The site considered here, on a 3H domain-containing protein from Eubacteriales, poses a problem of mixed chemistry. Nonpolar side chains lie beside charged ones and exposed backbone, so a binder must cover greasy surface without stranding polar groups that would otherwise bond to water. The binder is a nanobody (VHH), and each chain is numbered sequentially, with no antibody numbering scheme.

Target sequence: MIATPRGYILAQKKTGLVRRIPCRHKAQEMKEEMEILVDNGCTILDVIVEHPVYGQLVGQLNASTRYDISEFLKKVEKSEAAPLCGLTGGVHLHTVVCPDETAYKRVTDELRARGFLYE

Starting nanobody: QVQLQESGGGLVQAGGSLRLSCAASGTTRNILYTGWYRQAPGKEREFVATIYNGGETEYADSVKGRFTISRDNAKNTVYLQMNSLKPEDTAVYYCAVMRFTTESTRYWGQGTQVTVSS

Co-folded model of the target and the binder:
């Protein structure tokens, strides 16, 4: 037990900014969109689709690197299930963890420039 | 916020037709889809039809071929054309929109009564 008068030693926990980014793109653009996120240091936790019948559908991704994206896409190709991002006209949400606000702004600016940001 | 006003409900004979309207006002940017749902007394609200921002539509099996959903973007209004109505279609019909930004929010109208008499 380490008791300090004023929280002298706080356990530093690596945390990022948790943000949700609404995206829209063609299915073939899914790789490019995800790479923008990870190349800027963000981790893609999930894909969220708001389905009119089933409500919120969430697919876990937990992708931090291009390798993670490549492995995810291989799984999607082998599956008979359509990827979640193809539902609802290609509109989906990503929960991401970015290292800081600057990374988040770069990501959203790049997504906007490529036409992937849903706004 | 999005505000929805349904209209067009009423009493109609079986085999008849009605057209429901759902007019959206307020913050109408970023609407992902607009849908119709219905609730009969003693039953849970059920999906009827939806139109996505891109124009694609989906229908519940029970209404396919009889109901048509459409949109007039200039008026921010979505319509439900209901043909060949049956007594089983009797319900309160609700319009709902999904506004999709960094926070997803579903907004509901107050509902309009549709009654189909035999």
């Amino acid at each position: 037990m380490i008791a300090t008068p004023r929280g002298y030693i706080l356990a530093q926990k690596k945390t990022g900014l948790v943000r949700r980014i609404p995206c829209r793109h063609k299915a073939q653009e899914m790789k490019e969109e995800m790479e923008i996120l990870v190349d800027n240091g963000c981790t893609i936790l999930d894909v969220i689709v708001e389905h009119p019948v089933y409500g919120q559908l969430v697919g876990q991704l937990n992708a931090s690197t291009r390798y993670d994206i490549s492995e995810f896409l291989k799984k999607v190709e082998k599956s008979e299930a359509a990827p979640l991002c193809g539902l609802t006209g290609g509109v989906h949400l990503h929960t991401v963890v970015c290292p800081d606000e600057t990374a988040y702004k770069r990501v959203t600016d790049e997504l906007r420039a490529r036409g992937f940001l849903y706004e | 916020q999005v505000q929805l006003q349904e209209s067009g409900g009423g009493l109609v004979q079986a085999g008849g037709s009605l057209r429901l309207s759902c007019a959206a006002s307020g913050t109408t940017r970023n609407i992902l889809y607009t849908g119709w749902y219905r609730q009969a007394p003693g039953k849970e609200r059920e999906f009827v039809a939806t139109i996505y921002n891109g124009g694609e539509t989906e229908y519940a099996d029970s209404v396919k071929g009889r109901f048509t959903i459409s949109r007039d973007n200039a008026k921010n209004t979505v319509y439900l054309q209901m043909n060949s109505l049956k007594p089983e279609d009797t319900a309160v019909y609700y319009c709902a929109v999904m506004r999709f930004t960094t926070e997803s929010t579903r907004y509901w109208g107050q509902g309009t009564q549709v009654t189909v008499s035999s």

All structures and outcomes below are computed, not measured, and real binding may differ.

In the starting model, binder Tyr33, Tyr37, Phe47, Thr50 and Tyr52 gather around the target segment from Glu50 to Val53, while binder Phe100 covers a neighbouring, largely nonpolar patch. Each round mutates the parent, meaning the best nanobody so far, and is compared with it.

## Round 1

Should the binder carry Asn30Arg, Tyr33Leu and Thr102Phe, its predicted affinity falls sharply. In the parent's CDR1, Asn30 hydrogen-bonds to the backbone of target Glu119, and Tyr33 to that of target Glu50 and His51; Thr102 in CDR3 only grazes the target. The variant cannot be placed reliably. Leucine cannot make the tyrosine's side-chain hydrogen bonds, a plausible cost, although any of the mutations may be responsible.

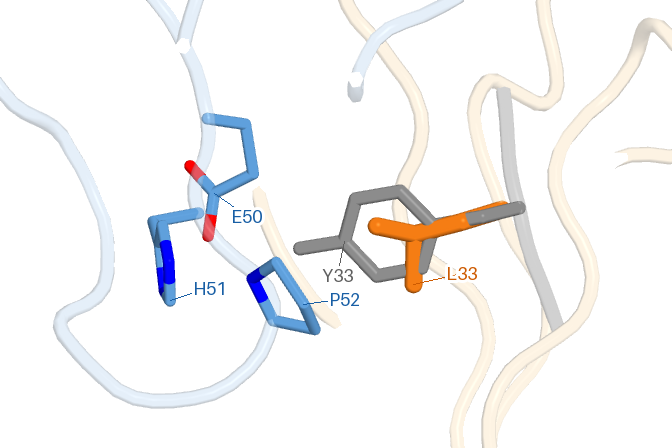
Tyr33Leu beside target Glu50, His51 and Pro52, with the old side chain in gray, the new one in orange and target residues in blue. Each close-up shows one of several predicted models, with close polar atoms joined by dashes; only those that persist from model to model count as bonds in the text.

## Round 2

Predicted binding, given Leu32Ile, Phe100Trp and Arg106Phe, drops steeply. In the parent, Leu32 of CDR1 rests on target Thr88 and Val91, Phe100 of CDR3 lies against target Pro22, Glu50, Val91, His92, Leu93 and Tyr118, and Arg106 is peripheral. No dependable binding mode emerges for the variant. Tryptophan may be too bulky for the patch, but its effect is not isolated.

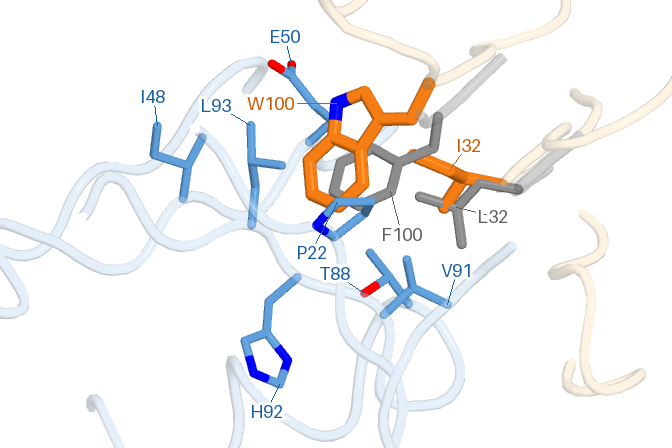
Phe100Trp and Leu32Ile among target residues including Pro22, Thr88, Val91 and Leu93.

## Round 3

The expected consequence of Ile31Leu, Tyr33Asn and Thr102Val is weakened binding. Ile31 in the parent's CDR1 bonds through its backbone to target Tyr118, and Thr102 brushes target Arg20, Pro22 and Leu93. The variant's position is uncertain. Asparagine is polar but may be too short to reach the backbone that Tyr33 engages, and the other mutations may also contribute.

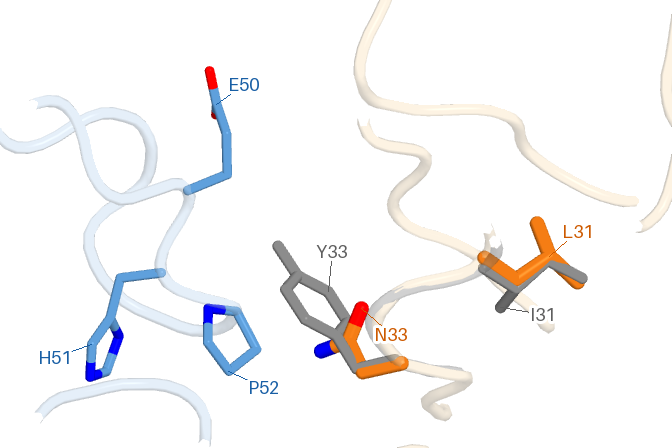
Tyr33Asn and Ile31Leu, with the variant superimposed on the parent's pose, near target Glu50, His51 and Pro52.

## Round 4

Ser104Val, applied to the parent, yields a looser binder in the prediction. Both residues at this CDR3 position touch target Glu50. With valine, however, binder Tyr33 loses its hydrogen bond to the target His51 backbone, and binder Phe100 loses contact with target Glu50. The branched side chain may crowd this spot enough to shift its neighbours.

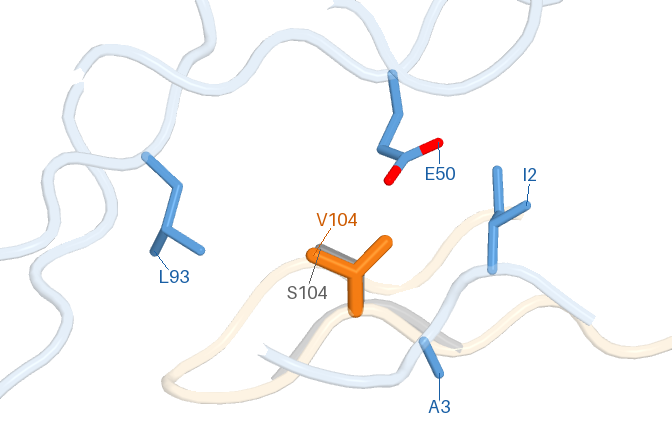
Ser104Val with target Ile2, Ala3, Glu50 and Leu93.

## Round 5

Should the binder carry Ile31Gln, Tyr33His and Thr101Val, its computed affinity falls a long way. Thr101 in CDR3 only skims target Pro22 and Leu93 in the parent, whereas both CDR1 residues form hydrogen bonds across the interface. The variant has no trustworthy placement. Histidine keeps an aromatic ring but lacks tyrosine's reach, which is one possible cause. The starting design remains the parent.

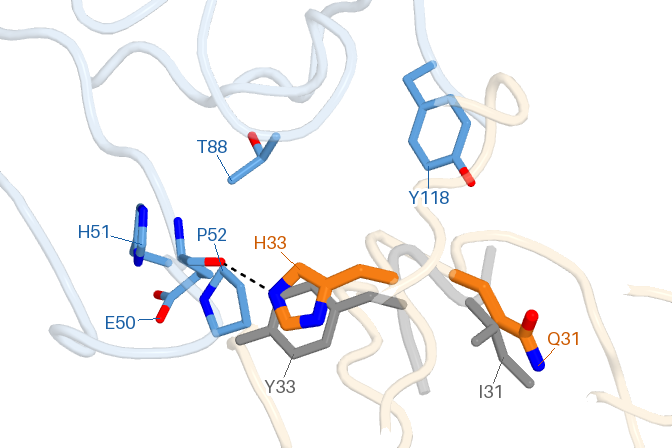
Tyr33His and Ile31Gln with target Glu50, His51, Pro52, Thr88 and Tyr118.

## Round 6

Modelled binding, given Tyr33Trp, rises. Like tyrosine, tryptophan hydrogen-bonds to the backbone of target Glu50 and lies against target His51 and Pro52, although the bond to the His51 backbone and the packing against Glu50 disappear. The contacts alone do not explain the gain. The broader indole may cover the histidine and proline more effectively while still offering a donor. Trp33 is carried forward.

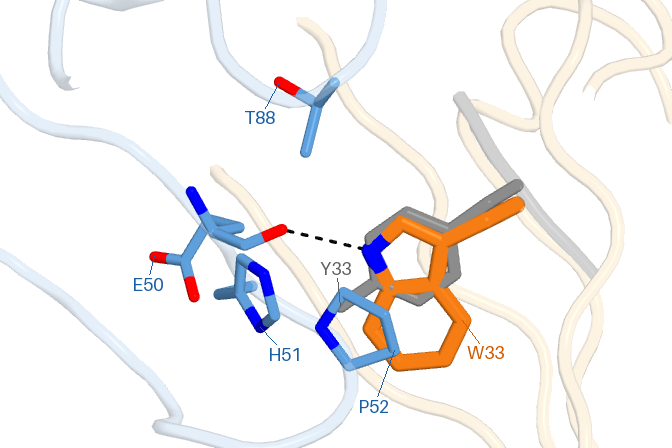
Tyr33Trp with target Glu50, His51, Pro52 and Thr88.

## Round 7

The predicted consequence of Met98Leu, Thr102Ile and Arg106Trp is greatly weakened binding. All lie in CDR3. Leu98 keeps methionine's contact with target Glu50, residue 102 moves from target Pro22 to Arg20, and Trp106 settles against target Pro52, which arginine only brushed. These contacts reveal no clear fault, and the loss cannot be assigned to one mutation.

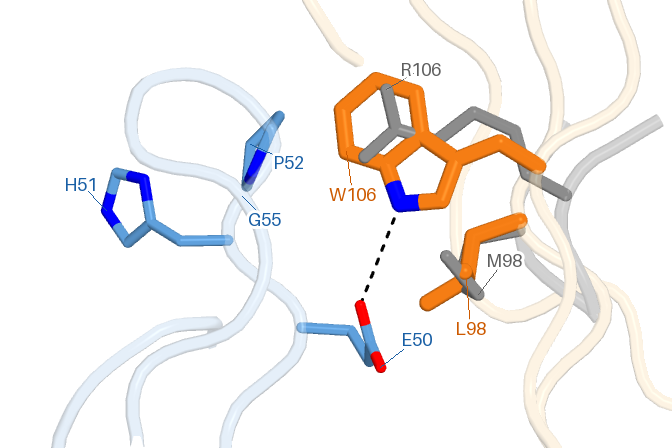
Arg106Trp and Met98Leu with target Glu50, His51, Pro52 and Gly55.

## Round 8

Glu58Leu yields a binder predicted to be about equivalent to the parent. The CDR2 glutamate makes only glancing contact with target His51 and Val53, and leucine is similarly marginal to these and to target Pro52. The position seems too peripheral for its charge to matter much, and Glu58 is retained.

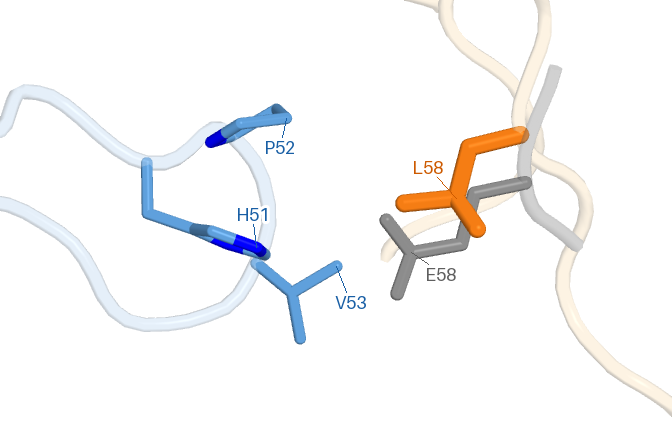
Glu58Leu with target His51, Pro52 and Val53.

## Round 9

Should the binder carry Ser104Phe, its affinity is expected to fall. In the current parent, Ser104 hydrogen-bonds to target Glu50. Phenylalanine gives up that bond while touching target Glu50 and Ile48, and binder Phe100 again loses its contact with the glutamate. As with valine, added bulk appears to disturb the adjacent packing.

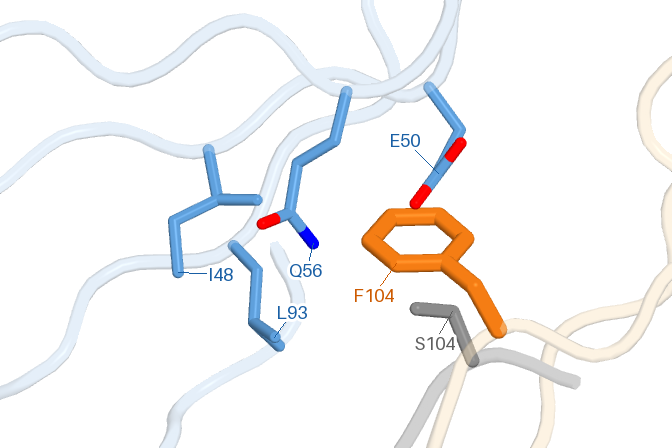
Ser104Phe with target Ile48, Glu50, Gln56 and Leu93.

## Round 10

Computed binding, given Tyr52Ile, stays roughly level. The CDR2 tyrosine rests on target Pro52 and Thr88, whereas isoleucine keeps only Thr88. Its contact with the proline seems dispensable, perhaps because other binder residues, including Trp33, also cover that ring. The parent keeps Tyr52.

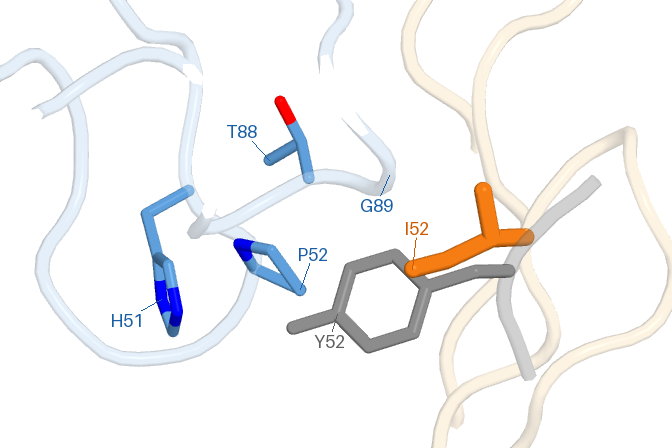
Tyr52Ile with target His51, Pro52, Thr88 and Gly89.

## Round 11

The modelled consequence of Met98Lys is much weaker binding. Methionine lies against target Glu50, and lysine preserves that contact and adds a salt bridge. A charged group must shed water to enter an interface, and the ion pair may not repay that cost here. A nearby opposite charge is therefore not sufficient reason to replace a neutral side chain.

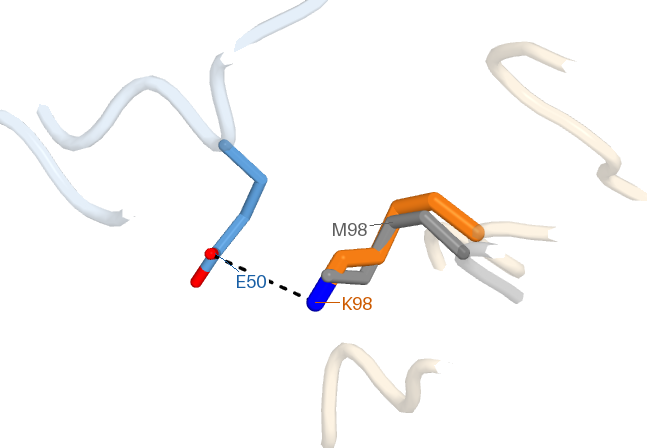
Met98Lys with target Glu50.

## Round 12

Ile31Leu, Trp33Arg and Ser104Asp, applied together, yield a far looser binder in the prediction. Ile31 is now only marginally in contact with target Tyr118, but Trp33 and Ser104 both hydrogen-bond to target Glu50. The variant adopts no reliable orientation. Removing the indole from target His51 and Pro52 and bringing an acid toward the glutamate are both plausible penalties.

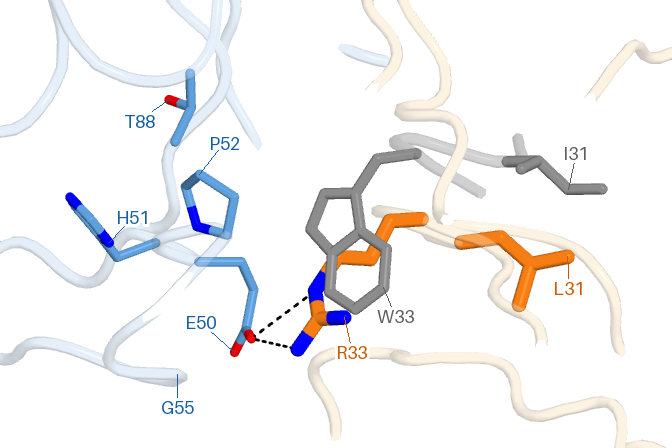
Trp33Arg and Ile31Leu with target Glu50, His51, Pro52, Gly55 and Thr88.

## Round 13

Should the binder carry Ser104Asp alone, its predicted affinity falls. Aspartate still touches target Glu50, but serine's hydrogen bond gives way to a close approach of negative charges, which probably repel. The loss is smaller than in round 12, suggesting that the CDR1 mutations there added harm of their own.

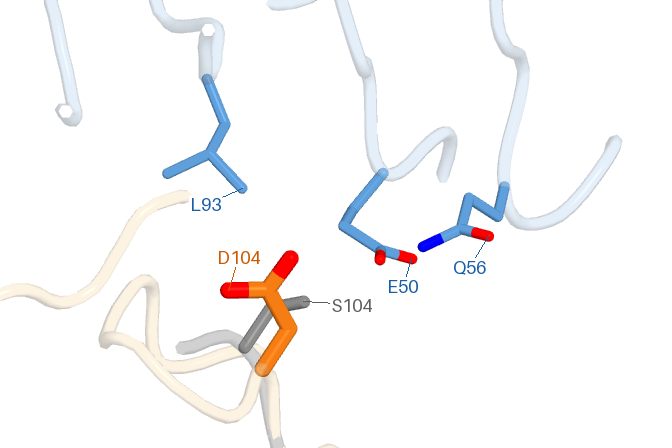
Ser104Asp with target Glu50, Gln56 and Leu93.

## Round 14

Predicted binding, given Phe100Ile, rises substantially. Isoleucine retains packing against target Glu50, Leu93 and Tyr118 and relinquishes the ring's contacts with target Pro22, Val91 and His92. Touching more residues need not mean fitting better: a compact aliphatic group may sit comfortably where a rigid ring is strained. Ile100 joins Trp33 in the parent.

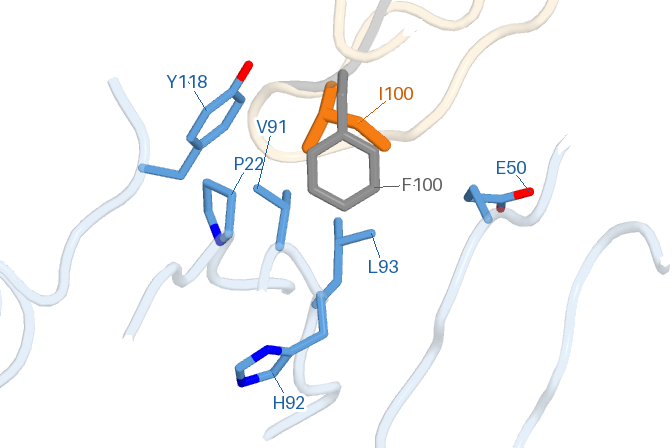
Phe100Ile with target Pro22, Glu50, Val91, His92, Leu93 and Tyr118.

## Round 15

The computed consequence of Thr101Leu is weakened binding. Threonine skims target Pro22 and Leu93, and leucine skims only Pro22. The adjacent binder Ile100, however, loses its packing against target Tyr118. The effect may thus be indirect, with residue 101 influencing how CDR3 presents its neighbour.

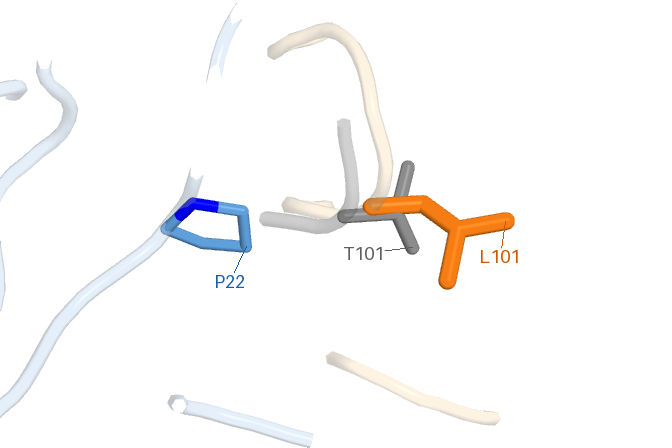
Thr101Leu with target Pro22.

## Round 16

Ser104Gly yields a binder expected to be on a par with the parent. Glycine loses the hydrogen bond to target Glu50 and hardly meets the surface, while binder Arg106 gains a bond to the target His51 backbone, possibly in compensation. Taken with valine, phenylalanine and aspartate, this suggests that small size matters more here than the hydroxyl. Ser104 stays.

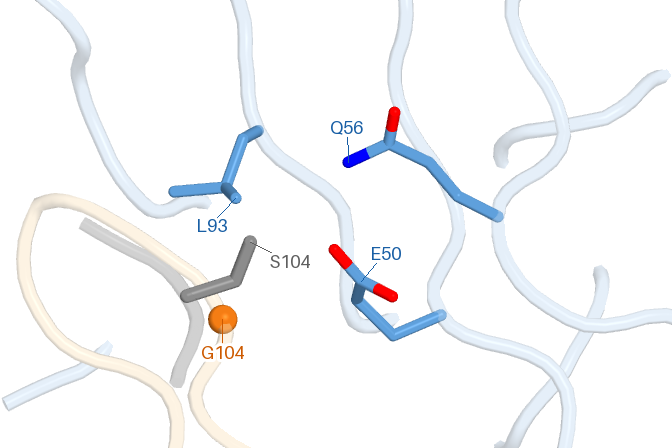
Ser104Gly with target Glu50, Gln56 and Leu93.

## Round 17

Should the binder carry Leu32Tyr, Asn53Asp and Gly54Asn, its modelled affinity rises. Where Leu32 rested only on target Val91, tyrosine also covers target Gly90 and hydrogen-bonds to the Val91 backbone. In CDR2, Asp53 turns a glancing contact with target Arg24 into a salt bridge, while residue 54 makes no consistent contact before or after. Elsewhere, binder Arg106 bonds to the target His51 backbone, and binder Tyr52 leaves target Thr88.

Tyr32 and Asp53 both offer plausible explanations, but no mutation is tested alone. All three are carried forward.

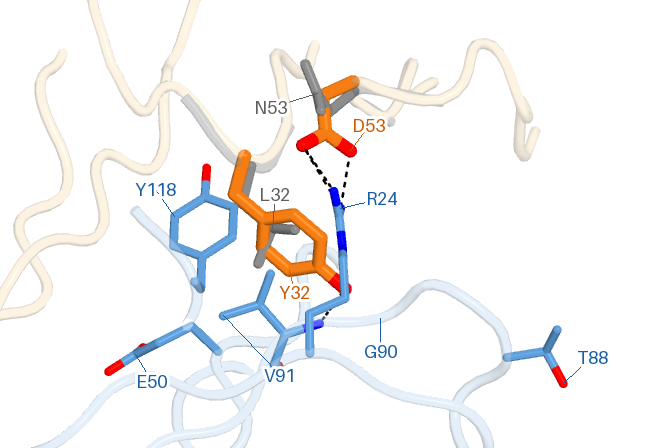
Leu32Tyr and Asn53Asp among target residues including Arg24, Gly90, Val91 and Tyr118.

## Round 18

Expected binding, given Ile100Thr, drops. In this parent, Ile100 contacts target Glu50, Val91, Leu93 and Tyr118. Threonine keeps all but Glu50, and binder Ser104 loses its hydrogen bond to that residue, although binder Asp53 gains one to target Tyr118. Threonine is branched like isoleucine but is probably too small and polar to fill the patch as well.

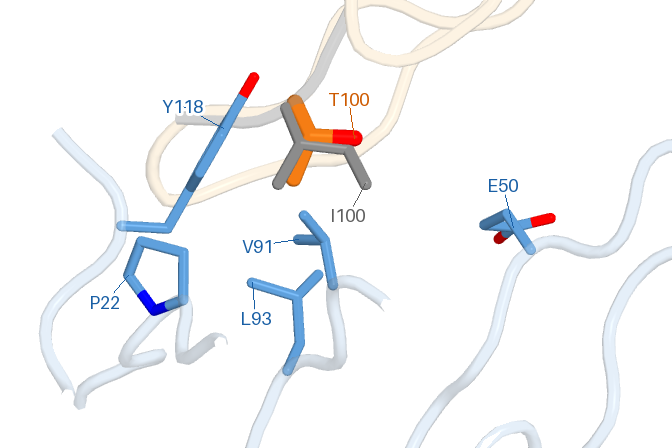
Ile100Thr with target Pro22, Glu50, Val91, Leu93 and Tyr118.

## Round 19

The predicted consequence of Ile100Phe is severely weakened binding. The restored ring keeps isoleucine's partners and adds target His92. Binder Tyr32 leaves target Gly90 and bonds to the target Thr88 backbone, binder Tyr52 regains Thr88, and binder Asp53 bonds to target Tyr118. These mostly added contacts do not explain the loss, but the result agrees with round 14 and suggests that the ring fits poorly in either background. Ile100 is retained.

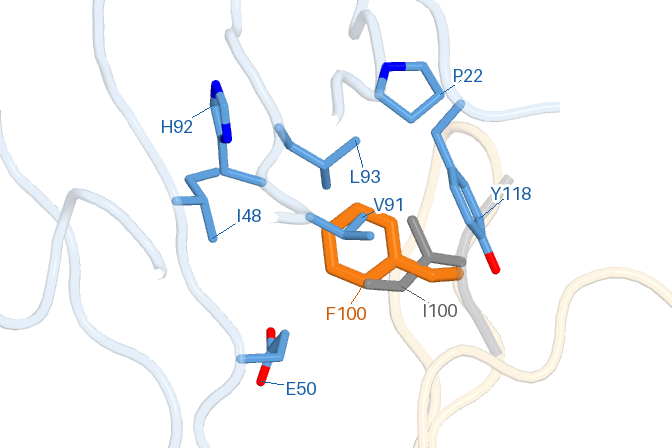
Ile100Phe among target residues including Glu50, Val91, His92, Leu93 and Tyr118.

## The resulting design

The best design is that of round 17, which carries Leu32Tyr, Tyr33Trp, Asn53Asp, Gly54Asn and Phe100Ile and is predicted to bind far better than the starting nanobody.

Final sequence: QVQLQESGGGLVQAGGSLRLSCAASGTTRNIYWTGWYRQAPGKEREFVATIYDNGETEYADSVKGRFTISRDNAKNTVYLQMNSLKPEDTAVYYCAVMRITTESTRYWGQGTQVTVSS

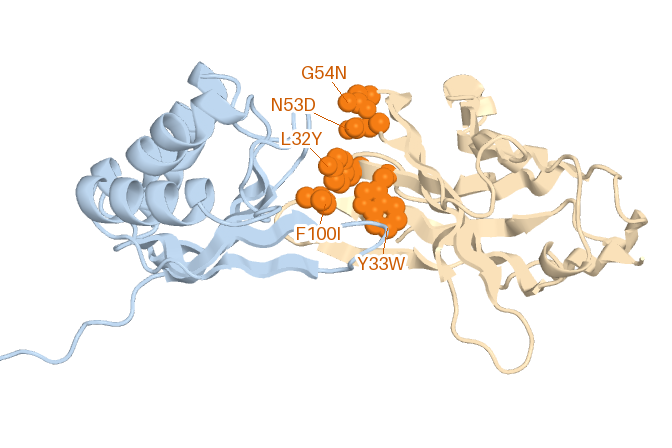
The whole final complex, with the target in pale blue, the binder in pale orange and side chains that differ from the start as orange spheres.

The interface is modelled with confidence and centres on target Glu50 to Val53. Binder Trp33, Arg106 and framework Tyr37 hydrogen-bond to this segment's backbone, while Trp33, Thr50, Tyr52 and framework Phe47 surround target Pro52. At binder position 33 the predictions favor a large aromatic donor, with tryptophan ahead of tyrosine. Designs with leucine, asparagine, histidine or arginine there all fare worse, though each carries other mutations.

For the patch formed by target Val91, Leu93 and Tyr118, the predictions favor a medium-sized aliphatic residue at binder position 100, with isoleucine ahead of threonine and far ahead of phenylalanine. Beside target Glu50 they favor neutral methionine at binder position 98 and a small residue, serine or glycine, at 104. Binder Tyr32 against target Gly90 and Val91, and binder Asp53 opposite target Arg24, are favored as a set with Asn54. Binder positions 52 and 58 tolerate the aliphatic replacements tried, without benefit.

The binder changes that the predictions disfavor are lysine at 98 despite its salt bridge, an aromatic ring at 100, leucine at 101, and bulk or negative charge at 104.